Client: The target is a G5 domain-containing protein from a Candidatus Moranbacteria bacterium.

Target sequence: MTYRIAYHNGKEVNREVLSEEITKEPVNKIIIQGTKVKLGKKHTGLCSWYAYTGTLSAANPWLPKGSYVKVTNKANGKSVIVQINDRGPFVPGRIIDLDKVAFEKIASLGAGVIDVKMEEIIQ

Starting minibinder: MREISREEFERLVDELHEKGYRARLPLEPYIEKDAKGYKFPFVNKDGEYVILYMYEKNGKVRFAISQ

Modelled complex:
């Protein structure tokens, strides 16, 4: 049983039951099997993080839930692929909030907010 | 354009996706003399579109939809 848990000021503000564990294998299998990833539209903006279920997922205001994006930290070139499963952030200039575990793949949590390139993945 | 709530913005995004619309352009700026943010043209396969807006005005984030 996997949950989405949102925190504000250290208190749980939302808990949503998700389906059984879907965390890492589908995304990794797509990439590992050498499937060519077609990249679509590119966006640049600010990226922050939040505590969630520990999945490679993210919040975005306008992309379809279930779609995938590649997020690249412009300072170091590291990237991660995440699935959009939530709405927000609702702050002009911020285009994505990564789950903590996804953010840690491309930056220290202490960085807080980073500049990123976000590329939609087609197919 | 008509102002809408954040909750209505979220619902409309999902509803437009269900109807086959997708935000067509990369993040497109929306700039007026006292407002700055983004507009999101949602377009379907037939070229029909709805524009949603998210912008800051007077220190508050606001949302709107095209007529």
């Amino acid at each position: 049983m996997t949950y989405r848990i949102a925190y504000h000021n250290g208190k749980e503000v939302n808990r949503e039951v998700l389906s059984e564990e879907i965390t890492k294998e589908p995304v990794n299998k797509i990439i590992i099997q050498g499937t060519k990833v077609k990249l679509g539209k590119k966006h640049t903006g600010l990226c922050s993080w939040y505590a969630y279920t520990g999945t490679l997922s993210a919040a975005n205001p306008w992309l379809p839930k279930g779609s995938y994006v590649k997020v690249t930290n412009k300072a170091n070139g590291k990237s991660v692929i995440v699935q959009i499963n939530d709405r927000g952030p609702f702050v002009p200039g911020r285009i994505i909030d990564l789950d903590k575990v996804a953010f840690e793949k491309i930056a220290s949590l202490g960085a807080g907010v980073i500049d990123v390139k976000m590329e939609e993945i087609i197919q | 354009m008509r102002e809408i709530s954040r909750e209505e913005f979220e619902r409309l995004v999902d509803e437009l996706h269900e109807k086959g619309y997708r935000a067509r352009l990369p993040l497109e700026p929306y700039i007026e003399k006292d407002a700055k943010g983004y507009k999101f043209p949602f377009v379907n396969k037939d070229g029909e579109y709805v524009i949603l807006y998210m912008y800051e005005k007077n220190g508050k984030v606001r949302f709107a939809i095209s007529q």

Consultant: All structures and effects on binding here are computed rather than measured, so they may be mistaken.

Client: What does the binder mutation Asp14→Ala do in the first step?

Consultant: It is predicted to weaken binding. Asp14, in the binder's first helix, forms salt bridges with the target's Lys65 and Arg87. Alanine only grazes target Pro64, and the binder adopts a different pose. The negative charge probably helps position the helix against these basic residues. The starting design remains the parent sequence.

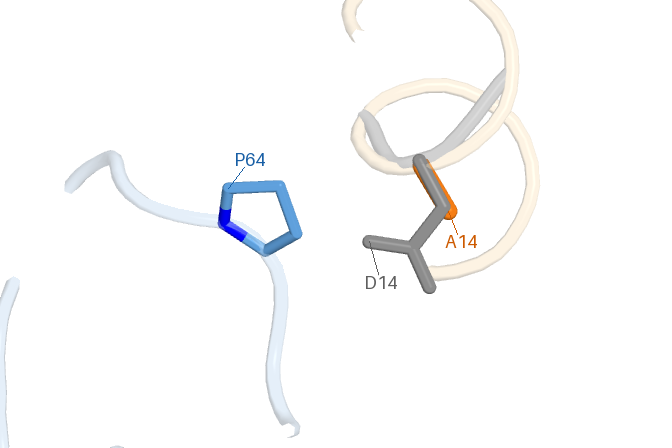
Asp14→Ala near target Pro64, with the old binder laid onto the new pose, the old side chain gray, the new one orange and target residues blue. Throughout, dashed lines are the polar contacts of just the one model drawn; the text follows the consensus of the predictions, so the two can differ.

Client: How about Asp14→Asn + Arg24→His?

Consultant: The predicted effect is neutral, so the parent sequence stays. Asn14 trades the salt bridges for a hydrogen bond to target Arg87, while loop position 24 has no stable target contact with either side chain. Binder Met54 and Val61 also gain contacts with target Pro61 and Pro92, respectively. Together with the hydrogen bond, these may offset the lost charge pairing.

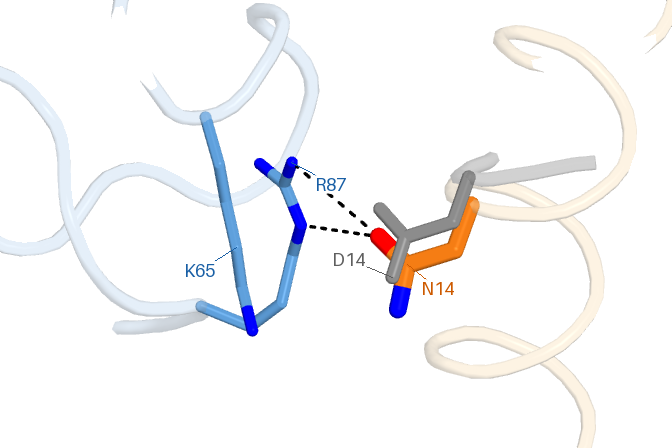
Asp14→Asn beside target Lys65 and Arg87.

Client: And Asp14→Arg + Leu25→Glu?

Consultant: This pair is strongly disfavored by the calculation. No reliable pose emerges, so only the old contacts offer clues. Arginine would bring positive charge toward target Lys65 and Arg87, and glutamate would put a charge where the loop's leucine brushes target Lys41 and His43. Repulsion at position 14 is plausible, but the mutations' effects cannot be separated.

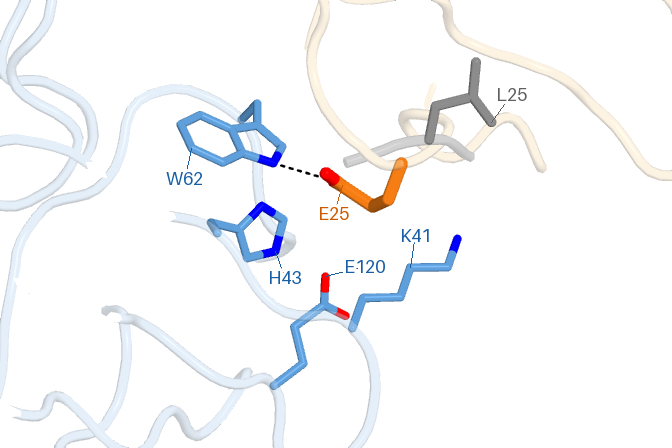
Leu25→Glu with target Lys41, His43, Trp62 and Glu120.

Client: What happens with Tyr55→His?

Consultant: Predicted binding is essentially unchanged, and the mutation is not kept. Neither ring at this position in the second strand makes lasting contact with the target, which fits the result.

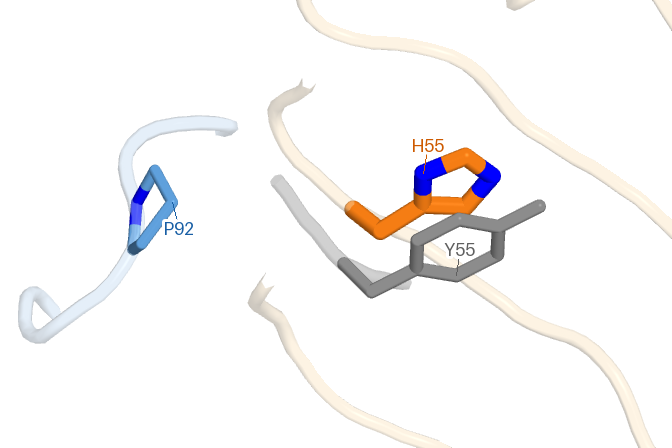
Tyr55→His, shown with target Pro92.

Client: What about Arg6→His?

Consultant: It is expected to reduce affinity. Both residues, in the first helix, lie against target Phe90, so the contacts alone do not explain the loss. Arginine's long, positively charged side chain may suit an aromatic face better than the shorter, mostly neutral histidine.

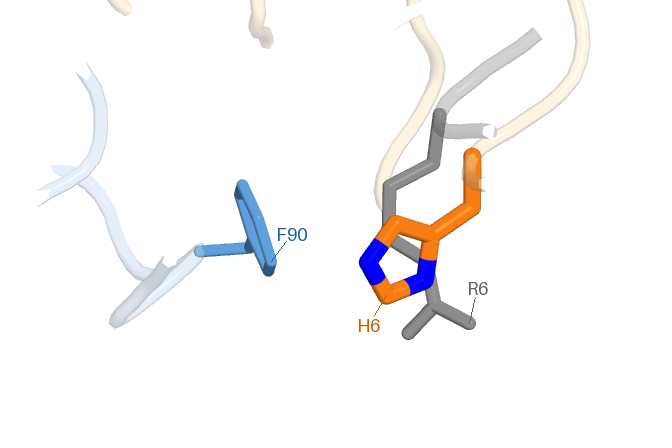
Arg6→His next to target Phe90.

Client: How does the binder fare with Phe63→Leu?

Consultant: This step is predicted to improve binding, and it gives the new parent sequence. Leucine, in the third strand, keeps the contact that phenylalanine makes with target Phe90. Elsewhere, binder Phe42, Met54 and Val61 gain contacts with target Trp62, Pro61 and Pro92, respectively. A smaller hydrophobic side chain may let the whole sheet settle closer to the target's loops.

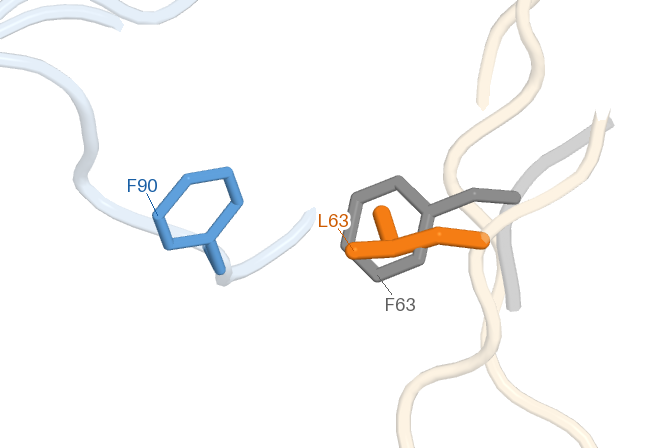
Binder Phe63→Leu beside target Phe90.

Client: What does Phe42→Leu do?

Consultant: The predicted effect is negative, so Phe42 stays. Its ring extends from the first strand to target Trp62, whereas leucine finds no consistent partner. The contacts of binder Val13 with target Trp62 and binder Met54 with target Pro61 also disappear. A new backbone hydrogen bond from binder Ala23 to target Lys41 apparently cannot compensate, suggesting that the ring's reach matters here.

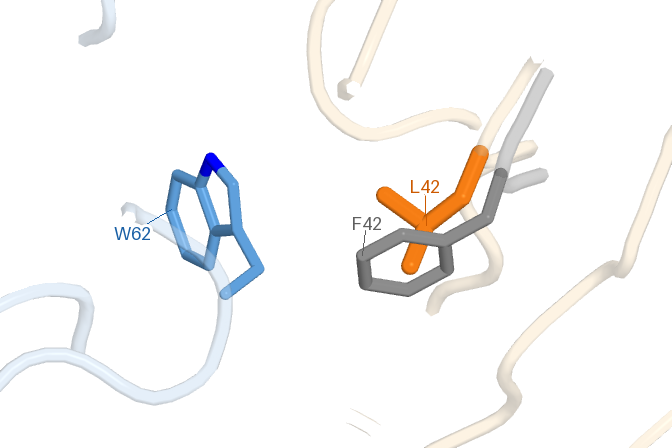
Phe42→Leu with target Trp62.

Client: And Glu10→Leu?

Consultant: It is predicted to impair binding severely. Glu10, in the first helix, rests against target Arg87 and Phe90, but with leucine the binder cannot be placed with confidence. A branched, nonpolar side chain may fit poorly beside that arginine, though there are no new contacts to confirm this.

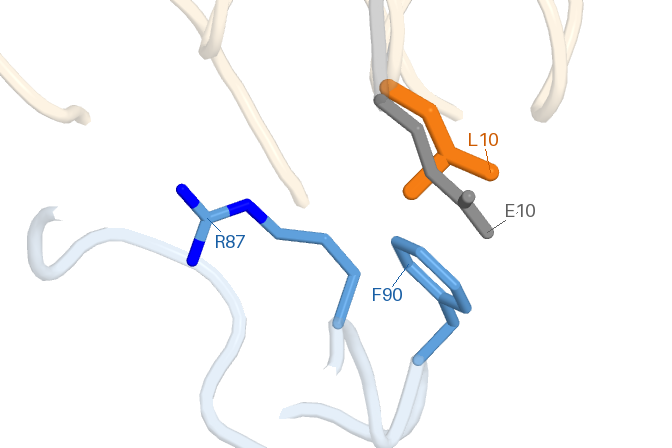
Glu10→Leu with target Arg87 and Phe90.

Client: What comes of Arg6→Glu + Leu63→Phe in the binder?

Consultant: The combination is disfavored by the calculation. Both positions still touch target Phe90, but binder Phe42 loses target Trp62, and binder Met54 loses target Pro61 and Pro92. This undoes much of what accompanies leucine at position 63, so the restored bulk is a likely contributor. The charge reversal at position 6 may add to the loss.

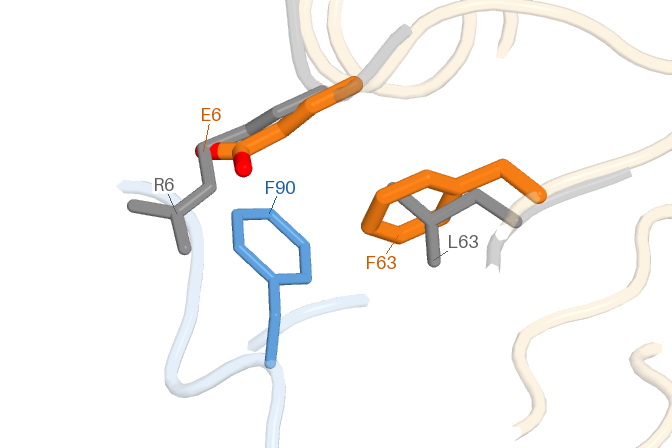
Binder Arg6→Glu + Leu63→Phe around target Phe90.

Client: How about Arg6→Tyr on its own?

Consultant: Tyrosine is predicted to weaken binding, and the parent sequence keeps Arg6. The contact with target Phe90 persists, leaving the cause unclear. An attraction between arginine's positive charge and the aromatic ring would fit the histidine, glutamate and tyrosine variants alike.

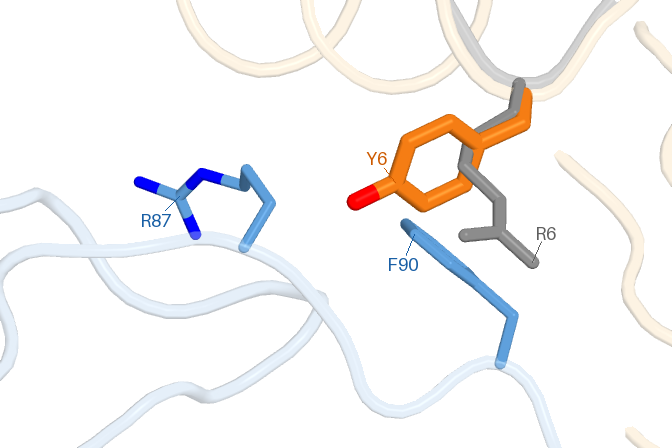
Arg6→Tyr with target Arg87 and Phe90.

Client: What is the effect of Glu10→Ala + Leu25→Phe?

Consultant: Together they are expected to enhance affinity, and both enter the parent sequence. Ala10 still meets target Arg87 but gives up Phe90. In the loop, Leu25 lies against target Lys41, His43 and Trp62; phenylalanine retains His43 and Trp62, while binder Leu27 loses its contact with Trp62. The new ring may suit those aromatic neighbors, and alanine may fit at position 10 where leucine crowds, but neither mutation can take the credit alone.

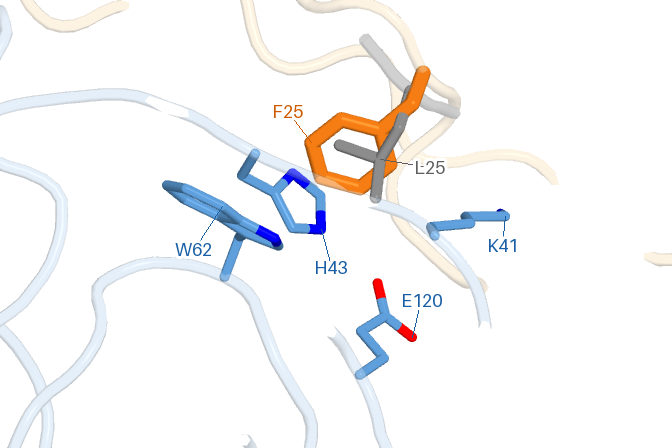
Leu25→Phe with target Lys41, His43, Trp62 and Glu120.

Client: And Phe42→Tyr + Met54→Phe?

Consultant: The predicted effect is strongly negative, with no trustworthy pose. In the parent sequence, Phe42 meets target Trp62, and Met54 in the second strand nestles among target Pro61, Phe90, Val91 and Pro92. A rigid ring may not fit where methionine bends, or tyrosine's hydroxyl may be costly to bury. Either or both could be responsible.

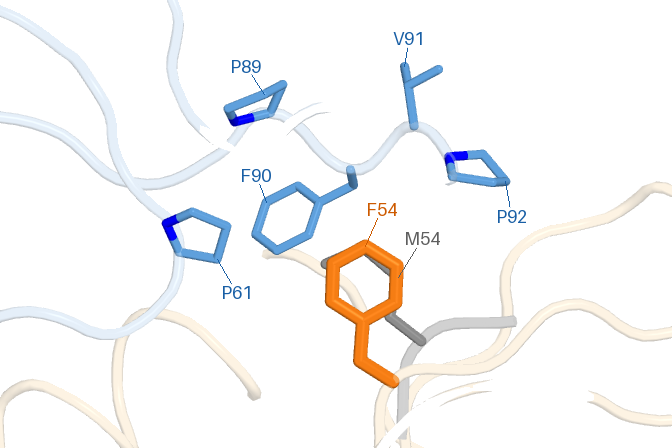
Met54→Phe with target Pro61, Pro89, Phe90, Val91 and Pro92.

Client: What does Leu27→Ile do?

Consultant: Expected affinity stays about the same, so Leu27 remains. At this step, neither side chain holds a regular contact with the target from its loop, so moving the branch point probably matters little.

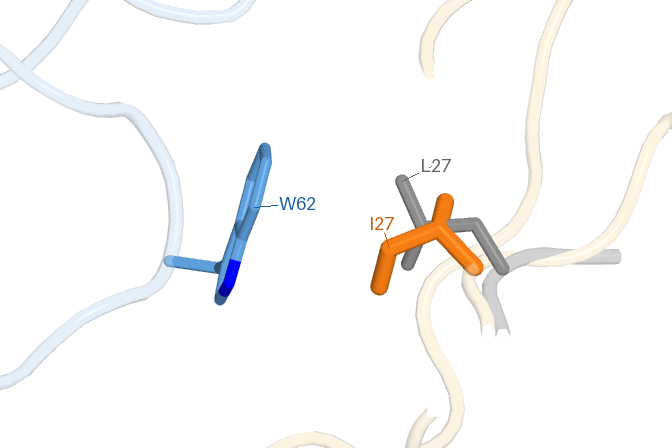
Leu27→Ile near target Trp62, with the old binder laid onto the new pose.

Client: What about Phe40→Ala?

Consultant: It is predicted to strengthen binding and joins the parent sequence. Position 40, in the first strand, touches target Trp62 before and after. Binder Phe9 now reaches target Pro61 and Trp62, and binder Phe25 reaches the target's Leu63, while binder Val13 and Ala23 lose Trp62. Removing the ring may leave room for the tryptophan to sit better among the binder's other aromatic residues.

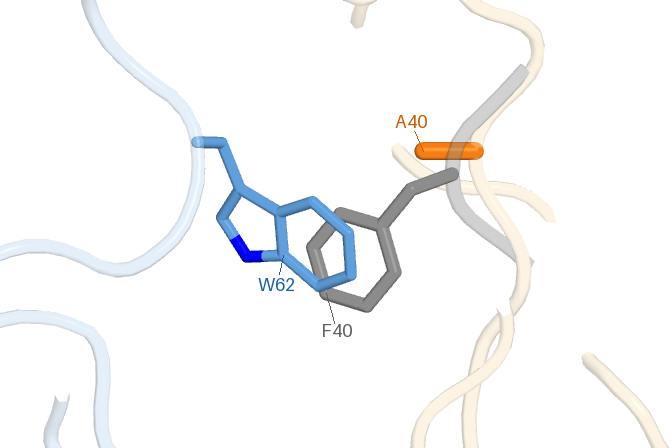
Phe40→Ala beside target Trp62.

Client: How does Leu52→Met fare?

Consultant: The calculation shows no real preference, and the parent sequence is unchanged. Both side chains only skim target Trp62 from the second strand, so methionine's flexibility seems to add nothing.

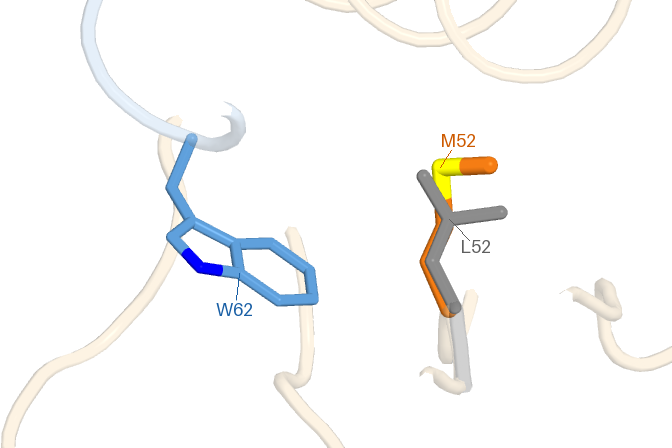
Leu52→Met near target Trp62.

Client: And Leu63→Thr in the binder?

Consultant: Its predicted effect is about neutral, so leucine stays. Threonine still contacts target Phe90, although binder Phe9 loses target Pro61 and binder Met54 loses target Val91. The position appears to tolerate a smaller, partly polar residue better than a bulky ring.

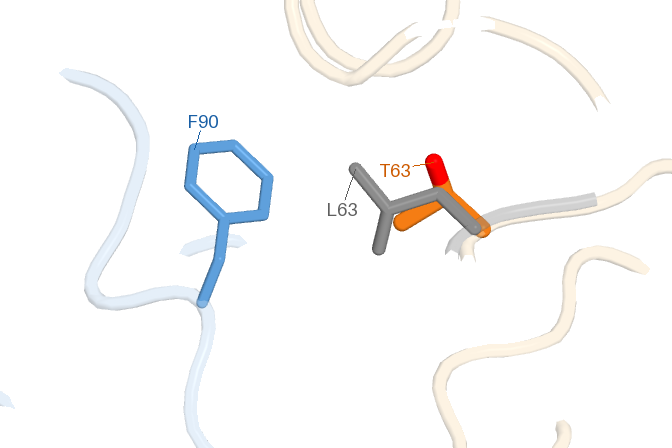
Binder Leu63→Thr beside target Phe90.

Client: Which design is best overall?

Consultant: The one carrying Glu10→Ala + Leu25→Phe + Phe40→Ala + Phe63→Leu. It is strongly favored by the calculation over the starting design, and its interface is predicted with confidence.

Final sequence: MREISREEFARLVDELHEKGYRARFPLEPYIEKDAKGYKAPFVNKDGEYVILYMYEKNGKVRLAISQ

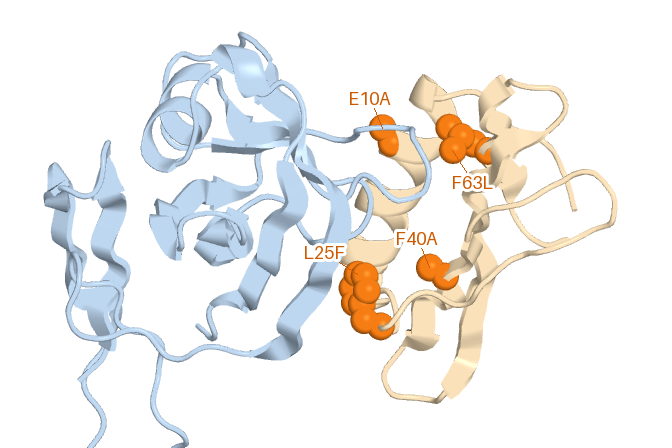
The final complex, with the target pale blue, the binder pale orange and side chains that differ from the start as orange spheres.

Client: What does this target want from a binder?

Consultant: The predictions favor a close hydrophobic fit around the target's Trp62 and Phe90. Binder Phe25, Leu27, Ala40 and Phe42 surround Trp62, binder Arg6 and Leu63 meet Phe90, and binder Phe9 and Met54 span both. The preferred pattern is arginine at 6, phenylalanine at 42, a small residue at 40 and something smaller than phenylalanine at 63. Alanine at 10 and phenylalanine at 25 are favored as a pair.

Beside that patch, the target's Lys65 and Arg87 suit aspartate at binder position 14, with asparagine apparently tolerated. Binder His17 also forms a hydrogen bond to the backbone of target Trp62, though no step tests its importance.

The predictions argue against alanine at 14, leucine at 10 or 42, and histidine or tyrosine at 6. They also strongly disfavor arginine at 14 combined with glutamate at 25, and tyrosine at 42 combined with phenylalanine at 54.